Fitting a minibinder to the copper chaperone PCu(A)C

How do you grip a surface that is oily in the middle and charged at the edges? The site on PCu(A)C, a copper chaperone from Brevundimonas, is a set of methionine-rich strands bordered by loops carrying glycine, proline, arginine and lysine. A binder has to cover flexible, nonpolar side chains without stranding the polar groups beside them.

The target sequence is: MKRLFALTALSAAALALAACGQPAEKSTEAAKDAAVAPGTVQVADAWCRPTPNGAKVGGCYLTLTAGSDDRLVSVSTALAQSAEVHEMKMENGIMSMAHLHDGLPLPAGTPVELKPGGNHIMLMGLRDPLVDGRIASFTLTFEKAGPISVHAAIKQPPVVDSEE

The starting binder, a helical protein of 83 residues, is: DLNKMFFALEEQFDTFPPKTSAEYKLLLKVIKKAHKAAKKKVKEMEENGDDEKDIKDQRGLANAHKDLYDKVLDDYKKYLKAN

Folding the sequences together gives this model.
């Protein structure tokens, strides 16, 4: 009996770990709920189209899934004078392409796809061609998640017409 | 912006850039029809009293289709001269 409550005192000494250095609990405050908290965005399937000779405009595509309601606000890259998120529309035969001035909404948990003929990242004033087999790097800035670096493969979209 | 319009053609048309006289003529027809539709939309917006910024943007879009038409027509003339 006497030794059992001494072990209980040793359990209280294990709680003294908390007293010994609250510093270990510092990592608790930093890495834990904040690291996994809403306000992250996952980027998947990032790629850019190779540019024809002399092209000054490039297109990049990817899928964004936000952990909480977020918004893609801006794009930057060293590859071009500017980069923007654009919407492509075809209405009554009219081709319209509009900069999403208010950014691209990302509903929590819903994959948002940027693809040819839809929403896309437009690179304007390309400094050099986008070359098949290389990597295009750019930064996406989100309203909540902040800046995220993307490394996109430069490749042609899949073509299923193999008989030609 | 002409560069943006060329990007739009690449996204929408598998036959861009045109390689034959028939492809050029079809593309010019499509762009001309789009330009006329865009101008008609501007007039409708003006008659409806739409917001001035939206009307200005629609005029810009109509002008972009005109500039695209003129550029593709110029390219077609060069194609005919070379072929």

All structures and changes in binding described here come from computation, and none has been measured. Each variant mutates the incumbent, the best binder so far, and is compared with it. The starting design cannot be placed on the target with confidence.

1. Q: L73F enlarges a leucine in the binder's third helix, which has no known contacts while the pose is unsettled. Does it give the target a stronger partner? A: No, the prediction is for an equivalent one. The pose remains uncertain, and the starting design stays.

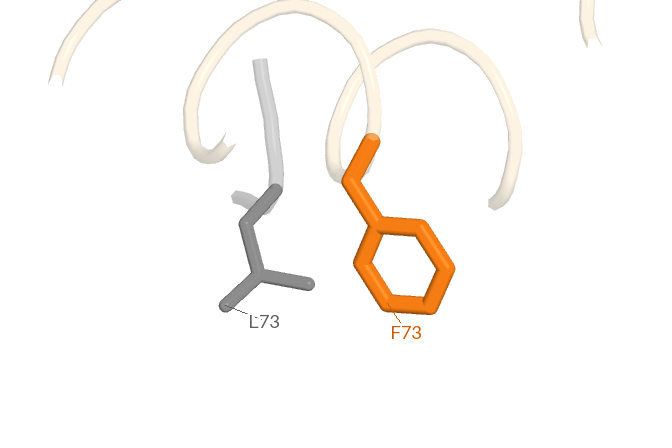
L73F, with the old side chain gray and the new one orange; target residues, blue in these close-ups, are too distant to appear. Throughout, dashed lines are the polar contacts of just the one model drawn; only those that persist from model to model count as bonds in the text.

2. Q: L68F makes the same swap earlier in that helix, again with no reliable contacts to start from. How does it alter recognition of the target? A: Predicted recognition improves greatly, and this becomes the incumbent. The binder now has a defined pose, yet F68 makes no consistent contact with the target. The ring may help organize the binder's own helices, but the contacts do not explain the gain.

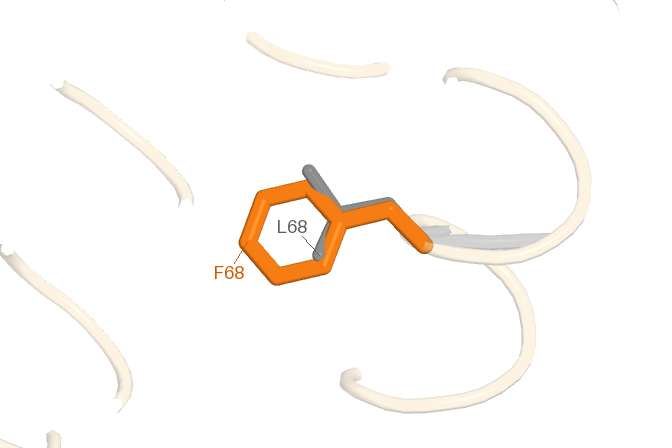
L68F, with the old binder laid onto the new pose and no target residue near enough to draw.

3. Q: F7Y adds a hydroxyl to a ring in the first helix that nestles among the target's R49, G59, M88, M97, H120 and M122. What is the net effect on binding? A: None is predicted, so F7 stays. The tyrosine keeps much of the pocket, adds the target's G58 and hydrogen-bonds to its Y61, but leaves R49 and M88. Gains and losses seem to cancel.

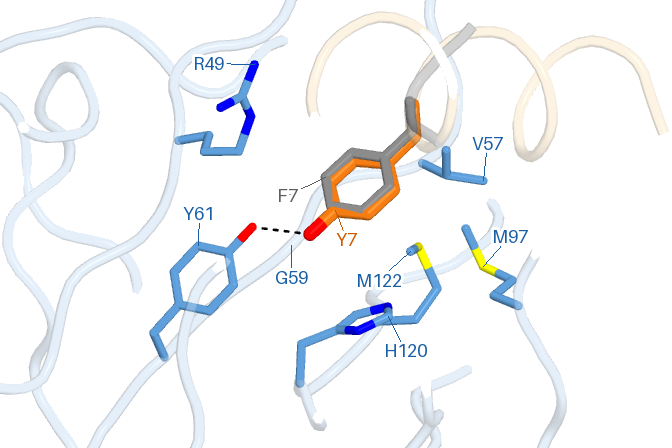
F7Y among the target's R49, V57, G59, Y61, M97, H120 and M122.

4. Q: Q12W replaces a first-helix glutamine that lies against the target's M90, I94 and M95 and hydrogen-bonds to the backbone of G93 and M95. What is the expected affinity change? A: A decrease. Tryptophan retains only the M95 contact, and the binder's L9 and L26 lose touch with the same stretch of target. Nonpolar as this patch is, its exposed backbone probably suits a slim amide better than a bulky ring.

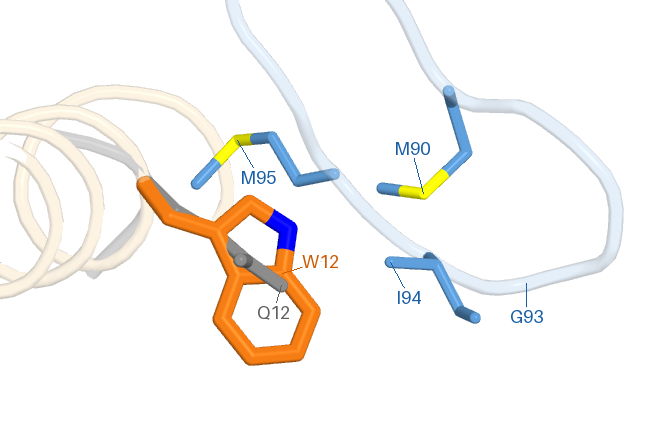
Q12W beside the target's M90, G93, I94 and M95.

5. Q: V30I lengthens a second-helix valine that rests against the target's I94. Does it damage binding? A: It doesn't; predicted binding is stable, and the incumbent stands. Isoleucine meets the same I94, with small contact shifts elsewhere. Either branched, nonpolar side chain appears adequate.

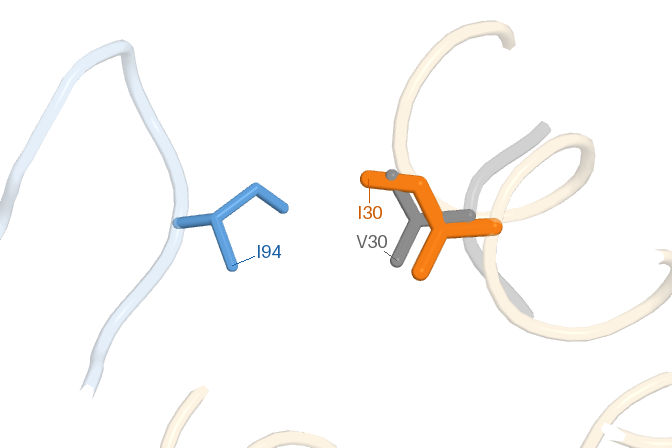
V30I next to the target's I94.

6. Q: N3Q+E10Q alters the first helix twice. N3 touches the target's K56 and V57 and hydrogen-bonds to the K56 backbone, while E10 forms a salt bridge with its R49. Is this a stronger partner? A: No, it is modelled as equivalent and is not kept. Q3 extends to the target's A55 and adds a backbone hydrogen bond to G54. Q10 gives up the bridge and only grazes the target's P52, and the binder's L9 leaves I94. The mutations may offset each other, or neither may matter much.

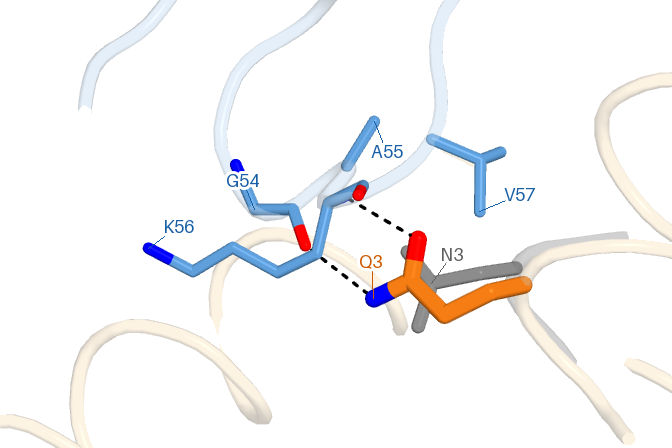
N3Q near the target's G54, A55, K56 and V57.

7. Q: E11Y replaces a first-helix glutamate that contacts the target's Y61, M88, P116 and G117, hydrogen-bonding to Y61 and the G117 backbone. What happens to recognition? A: It worsens sharply in the prediction. The tyrosine leaves the target's Y61, reaches R49 and M95, and hydrogen-bonds to the P116 and G117 backbone, while the binder's F7 loses R49. That looks like a busy interface, but the ring may be too large to let the helix seat well.

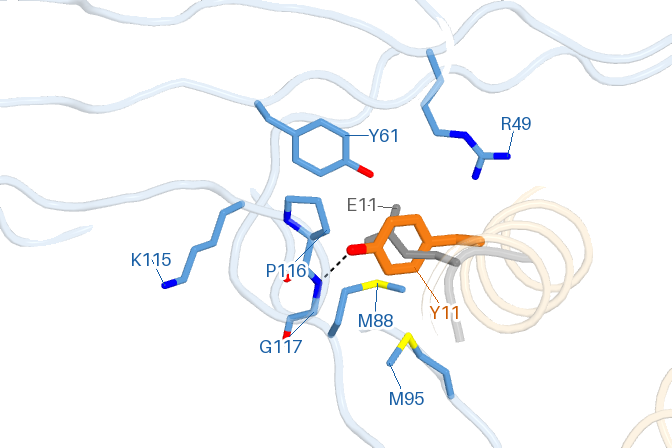
E11Y with the target's R49, Y61, M88, M95, P116 and G117.

8. Q: L9I+L61K changes a first-helix leucine that contacts the target's I94 and a third-helix leucine that brushes its N53, G54 and A55. What is the net effect? A: A large predicted loss in binding, with no dependable pose left. Isoleucine's branching could disturb the helix, or lysine could be repelled by the target's nearby K56. This variant cannot separate the two.

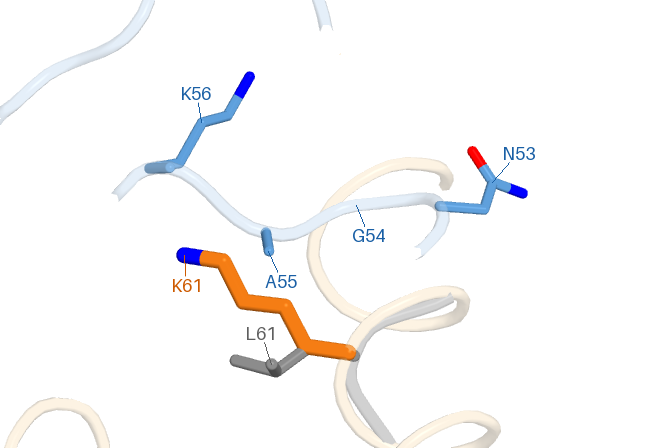
L61K near the target's N53, G54, A55 and K56, with the variant laid onto the earlier design's pose.

9. Q: T15W puts a large ring on the first helix, where threonine just skims the target's P116 and G117. What affinity change is expected? A: A steep decrease, and the binder no longer settles in a reliable position. There are no new contacts to read, but a light touch evidently need not mean room for tryptophan.

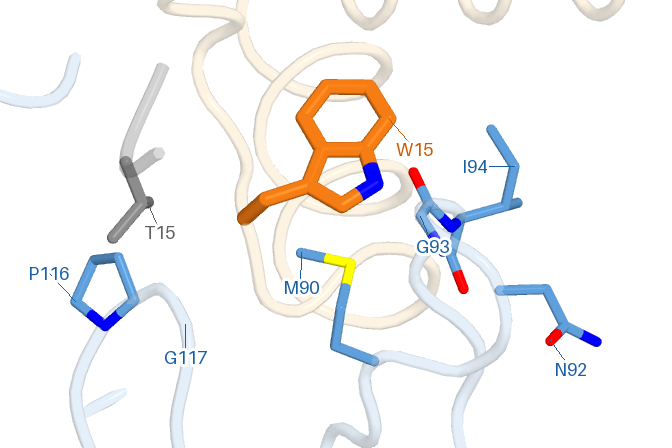
T15W near the target's M90, N92, G93, I94, P116 and G117, overlaid on the earlier design's pose.

10. Q: E11Q+D57N neutralizes two acids. E11 hydrogen-bonds to the target's Y61 and G117, while D57, in the third helix, lies against its G54 and K56 and forms a salt bridge with the latter. Does this damage binding? A: It does; predicted binding suffers. Q11 keeps the G117 bond but loses Y61, N57 only brushes its loop, and the binder's F7 leaves R49 and M88. The missing bridge is a plausible cause, though neither mutation is tested alone.

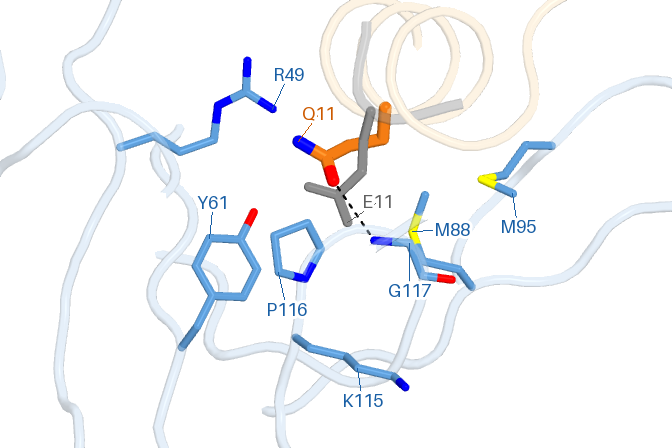
E11Q with the target's R49, Y61, M88, P116 and G117.

11. Q: L9Q makes the leucine beside the target's I94 polar. Does that yield a stronger partner? A: No, a much weaker one is predicted, with an uncertain pose. Variant 6 loses this contact at no net cost, so the trouble may lie in placing an amide in nonpolar surroundings, whether at the interface or between the binder's helices.

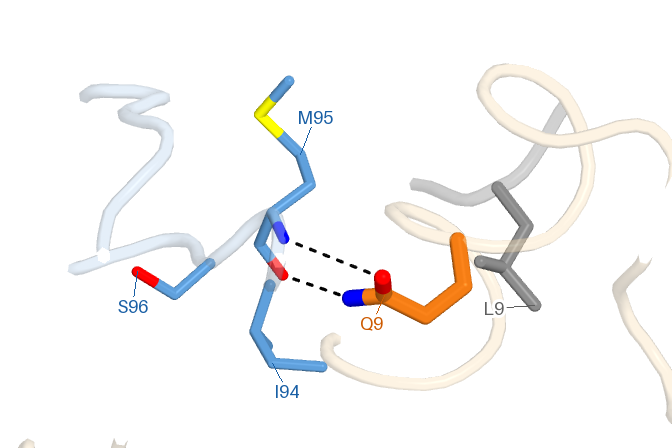
L9Q beside the target's I94, M95 and S96.

12. Q: F7E+Q12R introduces charges where F7 sits among the target's methionines and Q12 bonds to its G93 and M95 backbone. How does recognition change? A: Modelled recognition deteriorates badly, and no trustworthy pose remains. Burying a carboxylate among methionines should be costly, and arginine may not reproduce glutamine's fit. Either or both could be responsible.

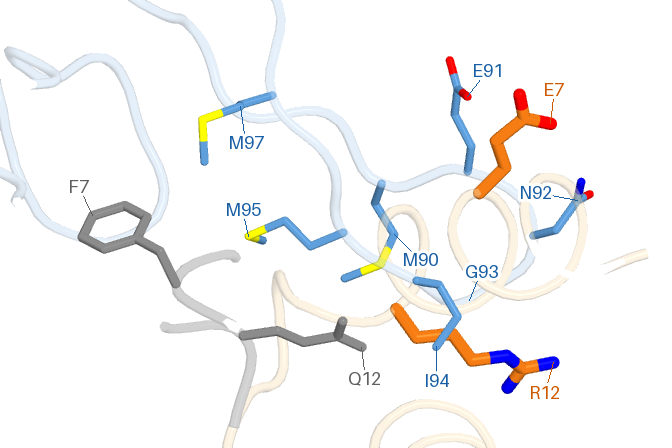
F7E+Q12R near the target's M90, G93, I94, M95 and M97, with the variant laid onto the earlier design's pose.

13. Q: E10D+L27S shortens the acid paired with the target's R49 and swaps a second-helix leucine, in glancing contact with the target's I94, for serine. What is the net effect on binding? A: A heavy predicted loss, with the pose again unresolved. Variant 6 tolerates losing the R49 bridge, so reach alone may not explain this. Both new residues favor helices less, and serine could leave a gap in the binder's core.

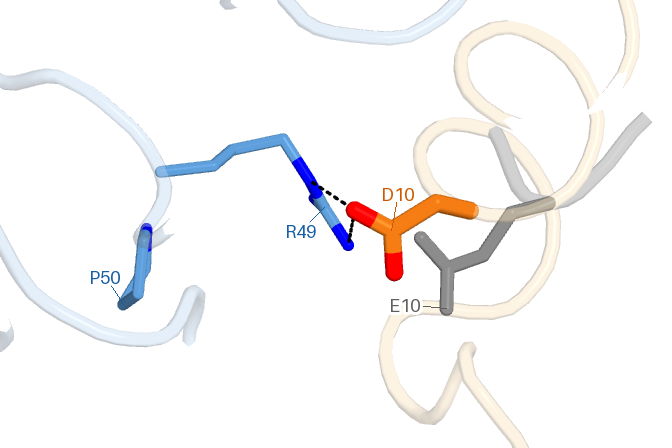
E10D beside the target's R49 and P50.

14. Q: E11V+K36D replaces the glutamate bonded to the target's Y61 and G117 and reverses the charge of a second-helix lysine that has no lasting target contact. What is the expected affinity change? A: A large increase, and both mutations join the incumbent. V11 sits against the target's R49, M88 and P116 without the old hydrogen bonds, and D36 also makes no stable contact. The binder's F7 trades R49 and M88 for G58, and its L61 settles against A55. A compact, nonpolar residue may fit here better than glutamate, glutamine or tyrosine, and cost less to strip of water, but an indirect contribution from K36D cannot be excluded.

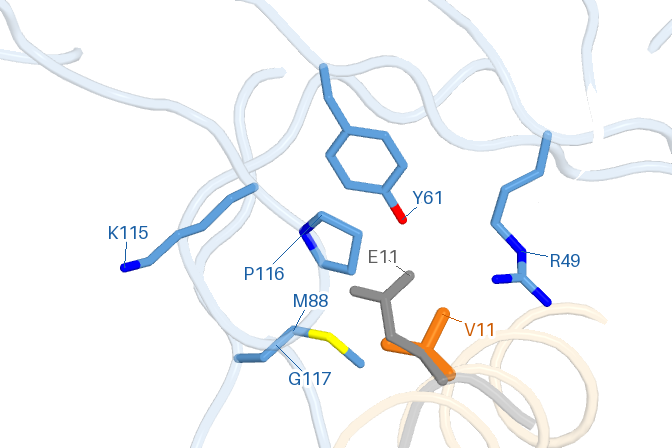
E11V with the target's R49, Y61, M88, P116 and G117.

15. Q: K4M removes the charge from a first-helix lysine lying along the target's M97 and M124. Does it harm binding? A: It doesn't; computed binding holds steady, and K4 is retained. Methionine adds the target's V57 and M122, and the binder's A8 reaches M97. Lysine's hydrocarbon stem may already supply what this spot needs.

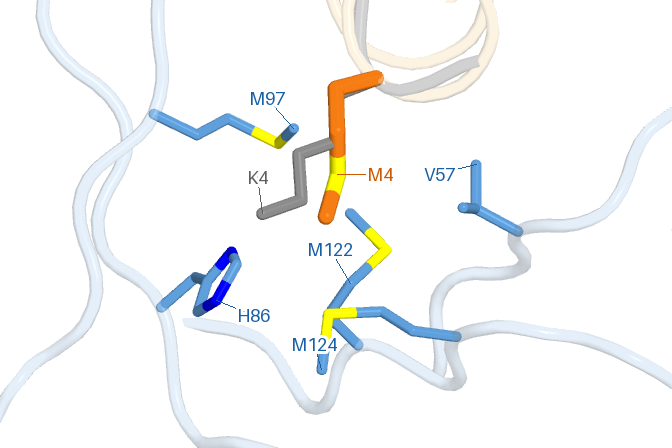
K4M among the target's V57, H86, M97, M122 and M124.

16. Q: D1S changes the binder's first residue, which has no persistent contact with the target. Is the result a stronger partner? A: No, an equivalent one by prediction, so D1 stays. Serine makes no regular contact either, as might be expected of a loose chain end.

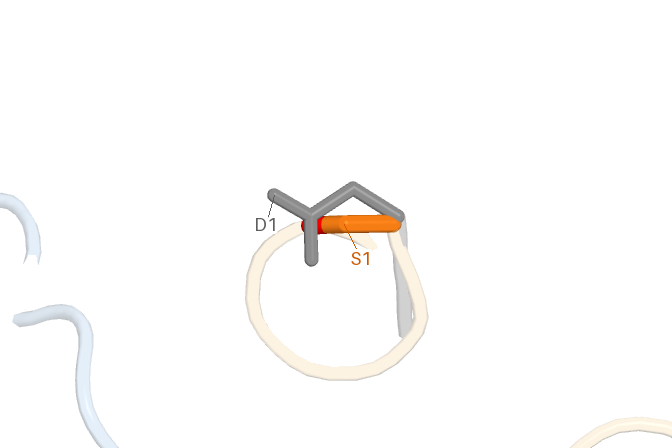
D1S, with no target residue close enough to show.

17. Q: D57F puts an aromatic ring in place of the aspartate that touches the target's G54 and pairs with its K56. How does it alter recognition? A: Predicted recognition worsens greatly. Phenylalanine still meets K56 but cannot form the salt bridge, and the binder's L61 and A64 leave the target's A55 and P52. A like-charge approach between the binder's K53 and the target's K56 disappears too, evidently without compensating. Together with variant 10, this suggests that the acid helps hold the third helix to this loop.

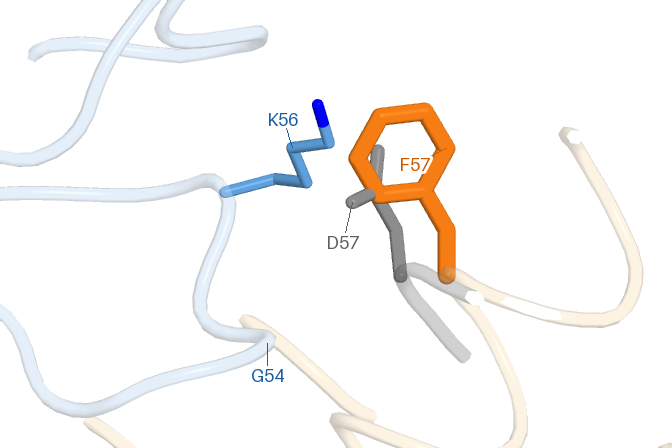
D57F beside the target's G54 and K56.

The best design overall is variant 14, which carries L68F+E11V+K36D and is predicted to bind far better than the start, with a confidently modelled interface.

Its sequence is: DLNKMFFALEVQFDTFPPKTSAEYKLLLKVIKKAHDAAKKKVKEMEENGDDEKDIKDQRGLANAHKDFYDKVLDDYKKYLKAN

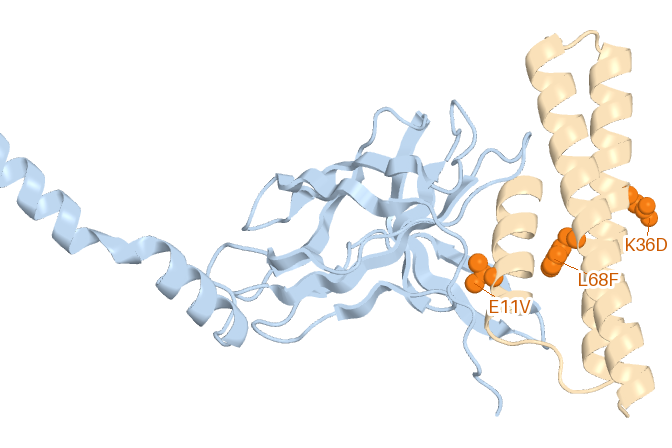
The final complex, with the target pale blue, the binder pale orange and side chains that differ from the start as orange spheres.

So what does this target want? The predictions favor a first helix that carries most of the interface. It presents an aromatic ring at binder position 7, phenylalanine or tyrosine, to the target's G59, M97, H120 and M122. Position 11 fares best with a compact valine against the target's M88 and P116, although that result comes paired with K36D. At position 12, glutamine suits the backbone of the target's G93 and M95, while leucine at 9 and valine or isoleucine at 30 flank its I94.

At the rim, the predictions favor an acid at binder position 57 facing the target's K56. The bridge from the binder's E10 to the target's R49 looks more negotiable, and positions 1 and 4 accept the alternatives tried. Away from the interface, phenylalanine at 68 brings a large predicted gain.

The changes to avoid are bulky rings at binder positions 11, 12, 15 and 57 and a polar residue at 9. New charges at 7, 12 or 61, isoleucine at 9, aspartate at 10 and serine at 27 are also suspect, though each appears only in a double mutant. At this site, extra contacts do not reliably improve predicted binding.